# Reading an antibody interface on FlgC, swap by swap

The antibody Fv covered a helical surface of FlgC, a bacterial flagellar basal-body rod protein. Two stretches far apart in the target's sequence formed this surface, mixing methionines, isoleucines and alanines with acidic and basic side chains.

Target sequence: MGFFDSVDISASGMTAERFKMDVIAQNIANVNTSKTVSGEPYRRHMAIVTPDYNEQKFVVPVGEFDSEEPKLQGKGVKVSGVATDPSDAKRVYDPSHPDADKDGYVLMPNVDIITEMTSMIQASRAYEANATAIESAKGMAMKALEMGSR

Starting Fv: VH: QVQLQQSGPRLVRPSQTLSLTCAISGDSITNPLAEWSWIRQSPSRGLEWLGRTYFFGSWQNDYAVSVKSRITVNPDTSRNQFTLQLNSVTPEDTALYYCAREFLDPGKSHFWYFDYWGQGTLVTVSS VL: QSALTQPASVSGSPGQSITISCTGTSSLDLSIKPVNWYQQHPDKAPKVLLYEASNRASGVSSRFSGSKSGNTASLTISGLQAEDQADYHCSSRAVVDEDVFGGGTKLTVL

In silico complex, binder last:
Amino acid sequence: MGFFDSVDISASGMTAERFKMDVIAQNIANVNTSKTVSGEPYRRHMAIVTPDYNEQKFVVPVGEFDSEEPKLQGKGVKVSGVATDPSDAKRVYDPSHPDADKDGYVLMPNVDIITEMTSMIQASRAYEANATAIESAKGMAMKALEMGSR
Amino acid sequence: QVQLQQSGPRLVRPSQTLSLTCAISGDSITNPLAEWSWIRQSPSRGLEWLGRTYFFGSWQNDYAVSVKSRITVNPDTSRNQFTLQLNSVTPEDTALYYCAREFLDPGKSHFWYFDYWGQGTLVTVSS
Amino acid sequence: QSALTQPASVSGSPGQSITISCTGTSSLDLSIKPVNWYQQHPDKAPKVLLYEASNRASGVSSRFSGSKSGNTASLTISGLQAEDQADYHCSSRAVVDEDVFGGGTKLTVL
């Protein structure tokens, strides 16, 4: 694994963590959304992140182009979509709520606010780790250029 | 409404320990969305973050490299407050010291930012 | 020397717009890290204006706006008023989770 592969892996991880944070923020913002446009409560969303085997760098040496297959270097990650958490909506007794049924119950999102906050903290920390790796790699590359130009 | 009230001595002699306290009202020091920081300000260095304490599973600390060998930030959960201790001070540690909350605002932010600050304590280090 | 570079001072007349810049380094790259802005009046603690480059904190006038392009963040104050005279600080988190503040910018309203 070369230097540029490490930077690409950190950049793809950073993008995935940003997307996770956006999804988590949406869940938190909708923790009390008992009625969406469909008439049903908001349901928790989850980011789907998979290894990115379709992203690769081609390094084709001069004079060897015709004789060599490209190597797949898909060790990064990508966001492949958003899934909806299939767990049941929470049934909460609140007869004064405008969406309450005849028995005084409201169906509320299947979002656990403490779990979402913990996931946000973890995603934010992971984003920071990837950002730091990229900054370190850029610093090393800049020093190499300065040394080469002397 | 969150309020941070600072206390502590305003004059400290060189080589002694600078000790300040920040009392929290309107939030809990164990709030997992919050981190509790000390920042100082001087004409020569501007605002300078010193360190933080926070609770995430267990008590955690981060310290600025420039003071890491001399600083301790301690929580006191029973009094809902946190302290700064800076050892072996010199006149270069003379500054206006602030405590502050860093907050990750659920549903609005992805990262921490300083949303509440104490009133400030000018600490002079001289003989 | 701070890893975040701000102009030492800027000035403007009432009603004008002004912009304060904050530029990072390779070790604190603002293109991938959040930038926050704080206003500090004389003898007062700083107060958050913007978080994550462009989001206004609660109660902050829409005259304050922010943007980020590459490794430079910008705070823009439109319709400049006398009470905008203050120091303005940018911040971000550097390597090893240190918070870093820019050197600060003194805004003078003429």

All structures and binding changes here were computed by a model, and none was measured. Numbering runs sequentially along each chain rather than following an antibody scheme. Binder residues are marked heavy or light, and each variant was compared with the reference, meaning the best design up to that point.

## 1. Light K33R

Computed binding went up with light K33R. In CDR-L1, the lysine had lain against target Ala131 and formed a salt bridge with target Glu135. Arginine kept both interactions and added a hydrogen bond to target Thr132, so its broad guanidinium group probably helped by serving two polar partners at once. The swap was carried forward.

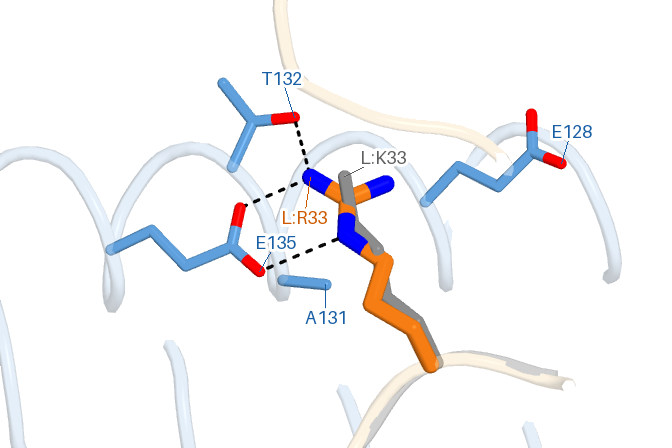
Light K33R near target Glu128, Ala131, Thr132 and Glu135, with the old side chain gray, the new one orange and target residues blue. Only one of the repeated predictions is pictured each time, with dashes for its possible hydrogen bonds; the discussion ignores those that don't recur across predictions.

## 2. Heavy H110L

Heavy H110L sent computed binding down. This CDR-H3 histidine had touched target Arg18 and Met21 and hydrogen-bonded to target Asp22. Leucine sat against target Met21 and Met120 and kept the backbone bond to target Ser124, but its side chain could not hydrogen-bond. Losing the aspartate partner was a likely cost, and the swap was dropped.

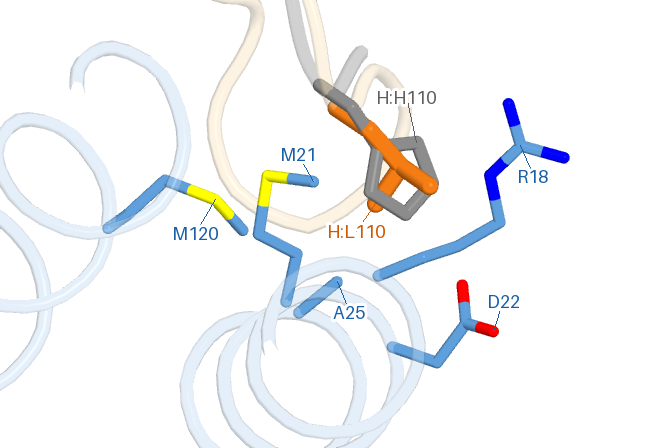
Heavy H110L beside target Arg18, Met21, Asp22 and Met120.

## 3. Light V95A

With light V95A, computed binding rose. Valine and alanine both rested on target Thr132 from CDR-L3, while elsewhere heavy His110 stopped packing against target Arg18. Those contacts did not explain the gain, although a smaller, unbranched side chain may have fitted more easily. This variant became the reference.

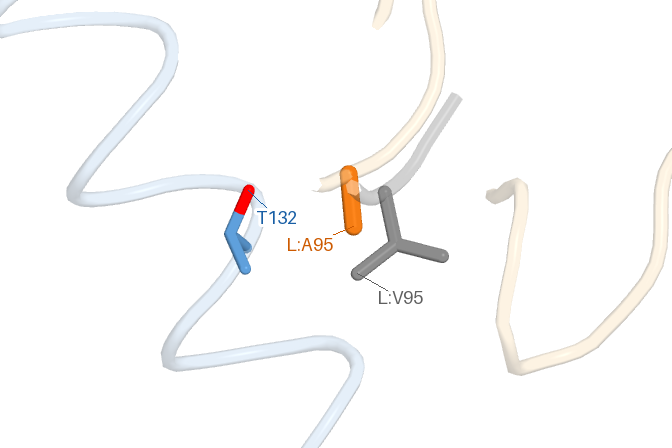
Light V95A next to target Thr132.

## 4. Light S26D + S27K

Light S26D + S27K left computed binding about level. Both CDR-L1 positions only grazed the surface around target Glu135, before and after. Neither new charge formed a salt bridge with FlgC, probably because both lay too far out on the rim. The pair was not kept.

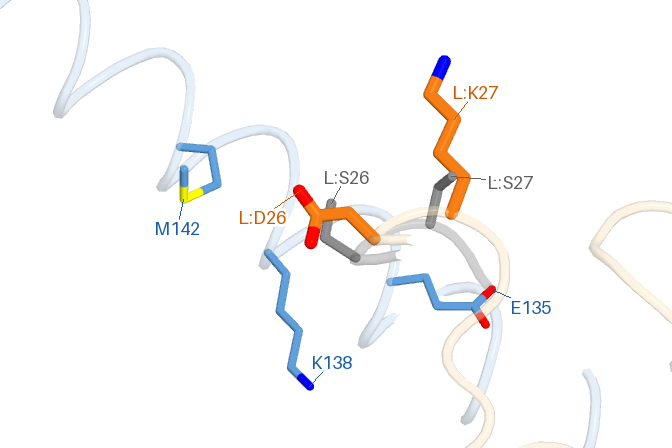
Light S26D + S27K with target Glu135, Lys138 and Met142.

## 5. Heavy P32I + G107L

Heavy P32I + G107L raised computed binding. The CDR-H1 proline had hardly reached target Met117 and Ile121, whereas isoleucine settled against the latter. In CDR-H3, glycine had only brushed target Ile28, and leucine covered both it and target Ala29.

The added hydrophobic packing plausibly outweighed the contacts lost between heavy Leu104 and target Met120 and between heavy Phe111 and target Met21. Neither swap was tested alone, so the credit belonged to the pair, and both entered the reference.

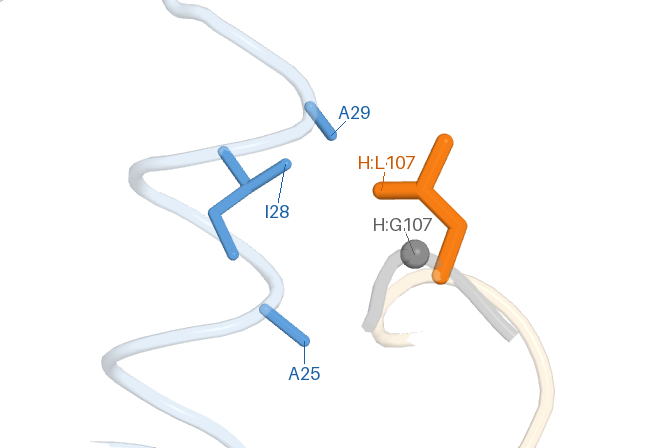
Heavy G107L beside target Ala25, Ile28 and Ala29.

## 6. Heavy H110Y

Computed binding barely moved with heavy H110Y. Histidine in this reference hydrogen-bonded to target Arg18 and Asp22. Tyrosine kept the aspartate bond and the backbone bond to target Ser124, while lying against target Arg18, Met21 and Met120. Set beside the leucine result, this suggested that the site preferred a ring able to donate a hydrogen bond. Histidine stayed.

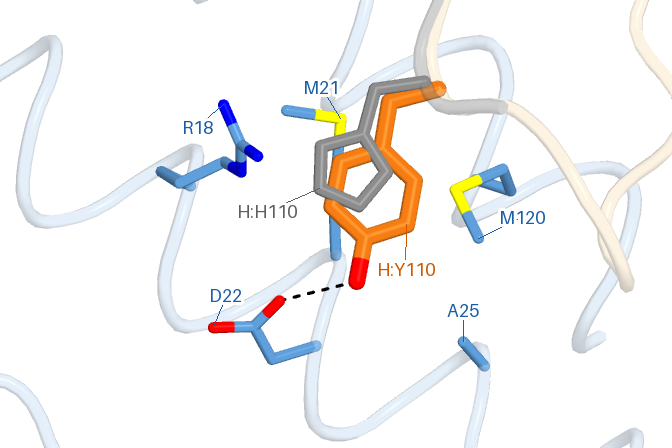
Heavy H110Y among target Arg18, Met21, Asp22 and Met120.

## 7. Heavy F56E

Heavy F56E made no clear difference to computed binding. The CDR-H2 phenylalanine had spread across target Thr118, Ile121, Gln122 and Arg125. Glutamate contacted only that arginine, but formed a salt bridge with it. The charge pair may have offset the lost packing, and the reference stood.

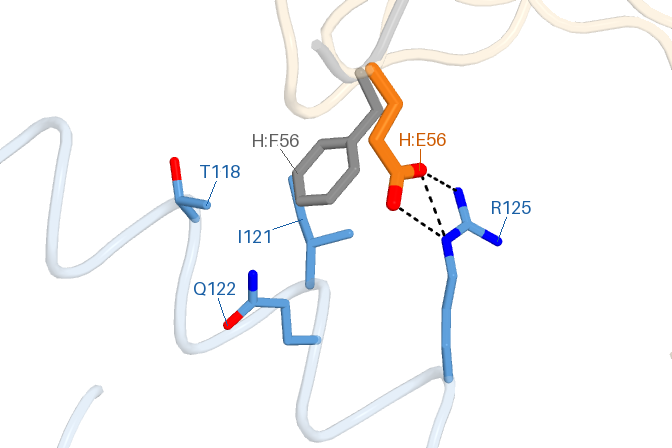
Heavy F56E with target Thr118, Ile121, Gln122 and Arg125.

## 8. Light S31E

After light S31E, computed binding held roughly steady. This CDR-L1 serine had no lasting contact with FlgC, and glutamate merely skimmed target Lys138. Opposite charges nearby were apparently not enough without a salt bridge, and the swap was left out.

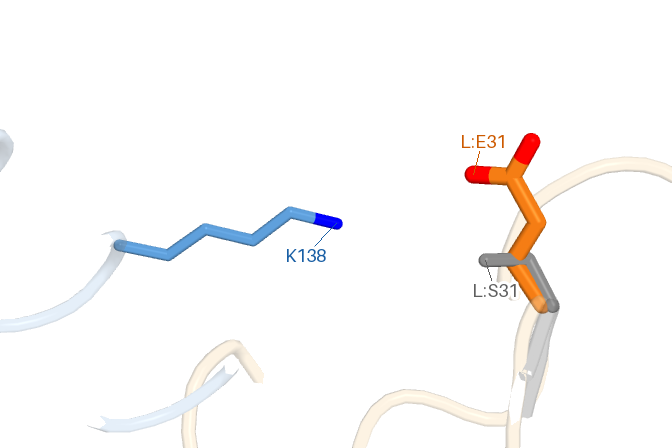
Light S31E near target Lys138.

## 9. Heavy Y54V

Computed binding was essentially unchanged by heavy Y54V. The CDR-H2 tyrosine had leaned on target Arg125, which the shorter valine scarcely reached. Heavy Trp112 also lost its contact with that arginine, while heavy Gln60 gained a hydrogen bond to it, perhaps compensating. The reference kept its tyrosine.

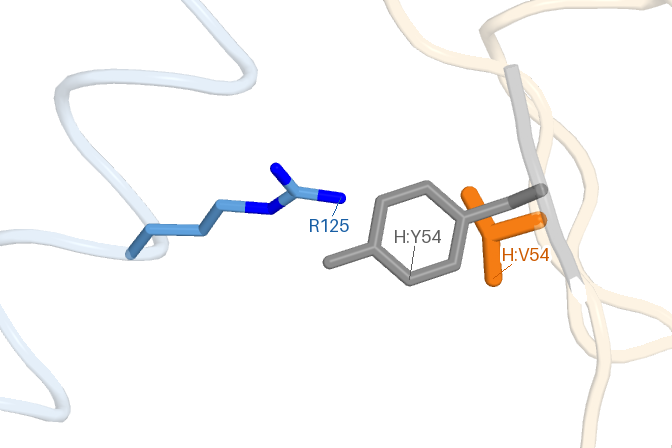
Heavy Y54V beside target Arg125.

## 10. Heavy F56L

Heavy F56L gave about the same computed binding as the reference. Of the phenylalanine's broad footprint, leucine retained only target Ile121. Elsewhere, heavy Leu33 lost touch with that isoleucine, and light Asp97 gained a salt bridge to target Arg125. As with glutamate, the aromatic ring seemed dispensable, but the swap was not adopted.

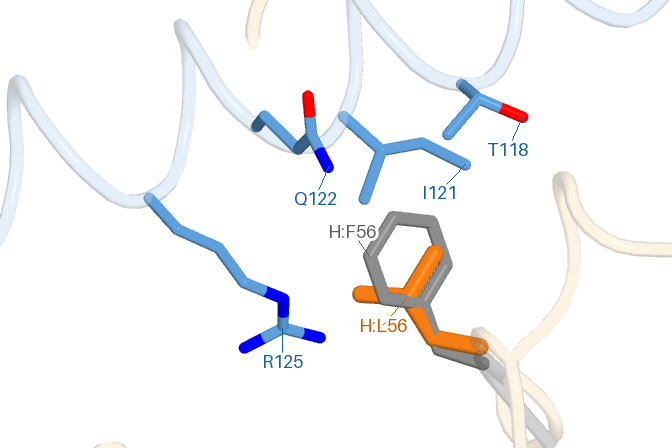
Heavy F56L with target Thr118, Ile121, Gln122 and Arg125.

## 11. Light A95G

With light A95G, computed binding stayed about where it was. Alanine's packing against target Thr132 gave way to a backbone hydrogen bond with the same residue, and light Arg93 gained a salt bridge to target Glu128. That fitted the idea that this position suited residues smaller than valine. Alanine remained.

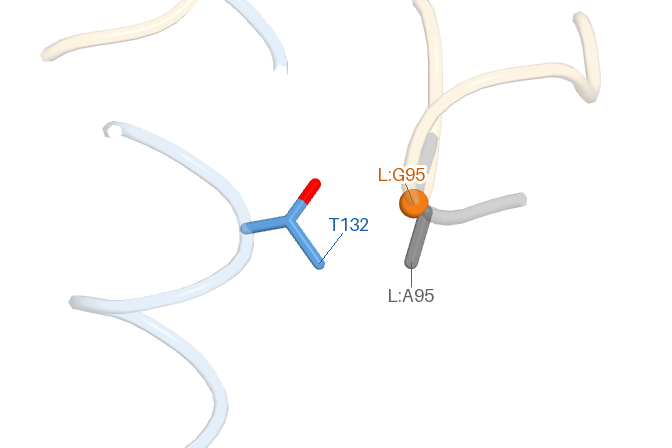
Light A95G next to target Thr132.

## 12. Heavy Y54K + light I32V

Heavy Y54K + light I32V had little effect on computed binding. Lysine replaced the tyrosine's packing on target Arg125 with a nearby like charge, normally unfavorable. In CDR-L1, valine preserved the isoleucine's contacts with target Met14, Ala131 and Ile134, along with its backbone bond to target Tyr127. The contacts did not show why the repulsion was tolerated, and neither swap was kept.

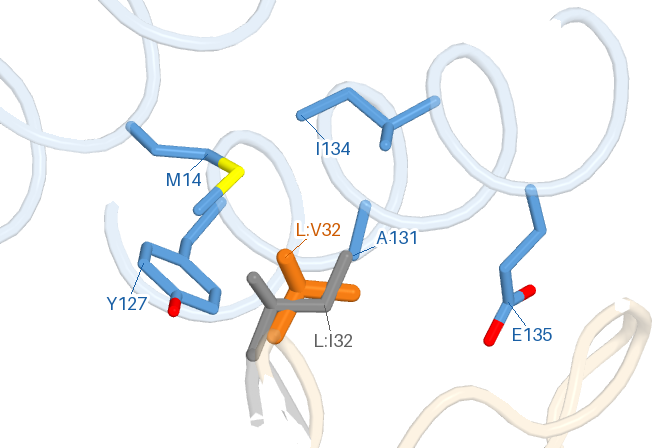
Light I32V among target Met14, Tyr127, Ala131 and Ile134.

## 13. Light R33T

Computed binding went down with light R33T. Arginine had engaged target Ala131, Thr132 and Glu135, whereas threonine made only glancing contact with the glutamate. A new salt bridge from light Arg93 to target Glu128 apparently could not make up for the missing reach and charge. Arginine was retained.

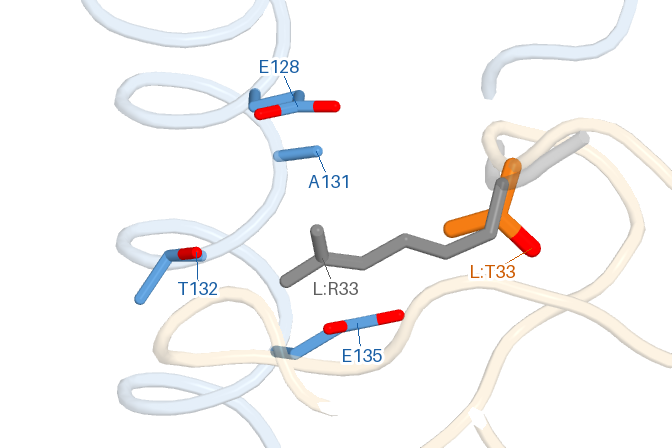
Light R33T with target Glu128, Ala131, Thr132 and Glu135.

## 14. Heavy F111G + light R33Q

Heavy F111G + light R33Q drove computed binding sharply down. The CDR-H3 phenylalanine had rested against target Tyr127 and Glu128, and glycine held no stable contact. Glutamine hydrogen-bonded to target Glu135 but gave up the arginine's salt bridge and its contacts with target Ala131 and Thr132.

Heavy His110 also lost its backbone bond to target Ser124, possibly because glycine loosened the loop. The damage could not be divided between the swaps, and both were discarded.

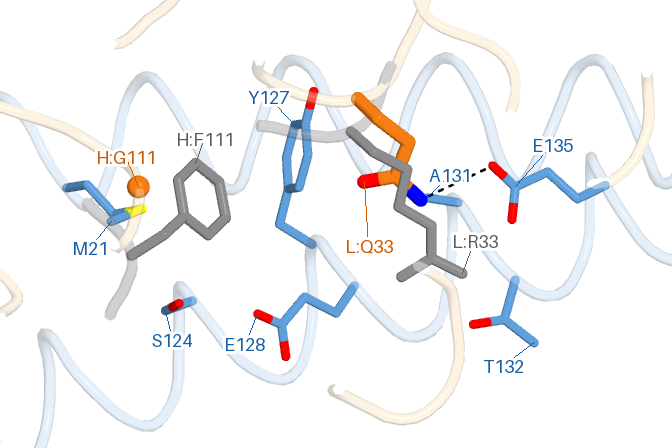
Heavy F111G + light R33Q with target Ser124, Tyr127, Glu128, Ala131, Thr132 and Glu135.

## 15. Light S27G + L28I

Computed binding remained about level with light S27G + L28I. Old and new residues alike only brushed target Glu135, again suggesting that these rim positions of CDR-L1 contributed little directly. The reference did not change.

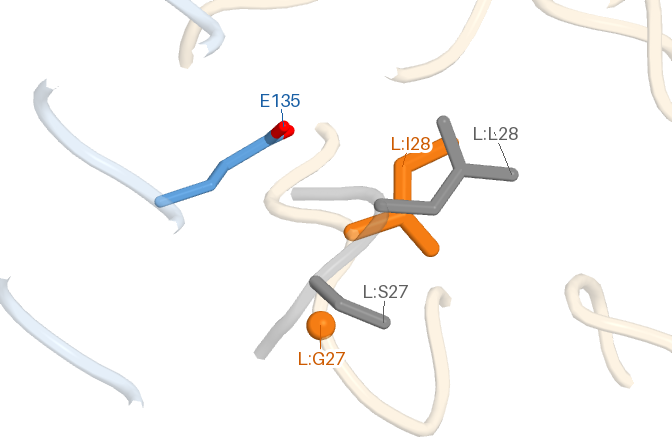
Light S27G + L28I near target Glu135.

## 16. Heavy F56Y + W112Q

Heavy F56Y + W112Q produced no real shift in computed binding. Tyrosine kept only target Ile121 from the phenylalanine's contacts. The CDR-H3 tryptophan had covered target Ile121, Ser124 and Arg125, and glutamine barely reached the first two. A new salt bridge from heavy Asp62 to target Arg125, with renewed packing of heavy Leu104 on target Met120, may have balanced the losses. The pair was set aside.

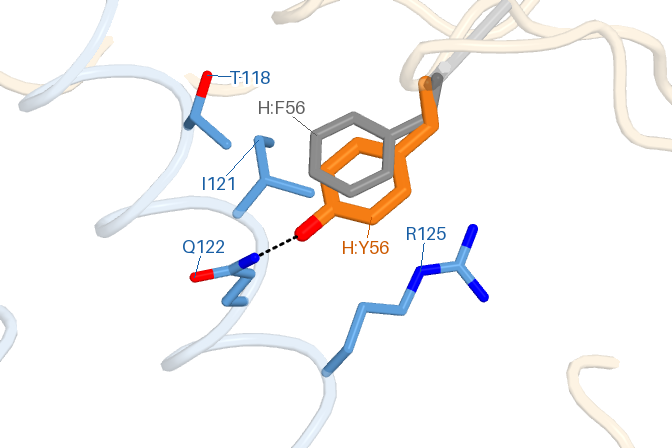
Heavy F56Y with target Thr118, Ile121, Gln122 and Arg125.

## The resulting design

The best design was variant 5, which carried light K33R + V95A and heavy P32I + G107L. Its computed binding was far above that of the start, and its interface was predicted with confidence.

Final Fv: VH: QVQLQQSGPRLVRPSQTLSLTCAISGDSITNILAEWSWIRQSPSRGLEWLGRTYFFGSWQNDYAVSVKSRITVNPDTSRNQFTLQLNSVTPEDTALYYCAREFLDPLKSHFWYFDYWGQGTLVTVSS VL: QSALTQPASVSGSPGQSITISCTGTSSLDLSIRPVNWYQQHPDKAPKVLLYEASNRASGVSSRFSGSKSGNTASLTISGLQAEDQADYHCSSRAAVDEDVFGGGTKLTVL

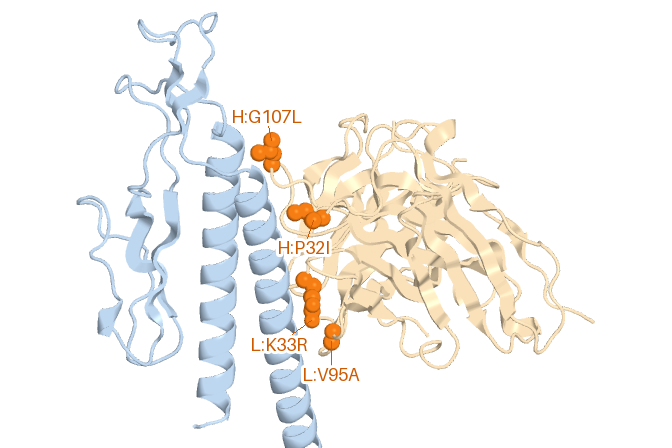
The whole final complex, with FlgC pale blue, the binder pale orange and side chains that differ from the start as orange spheres.

## What the predictions favored against FlgC

On the light chain, the predictions favored a long, positive side chain at position 33, where arginine spanned target Thr132 and Glu135, and a small residue at position 95. Light position 32 held a branched hydrophobic residue against target Met14, Ala131 and Ile134.

On the heavy chain, they favored Ile32 and Leu107 together, covering target Ile121, Ile28 and Ala29, and a hydrogen-bonding ring at position 110 facing target Asp22. Heavy positions 54 and 56 were permissive, perhaps because target Arg125 could find other partners. The salt bridges from heavy Glu35 to target Arg125 and from light Asp29 to target Lys138 persisted, though neither binder residue was swapped.

Extra charges on the CDR-L1 rim brought no predicted gain. The choices to avoid, by these predictions, were leucine at heavy 110, threonine at light 33 and, above all, removing the heavy Phe111 ring together with the light Arg33 charge.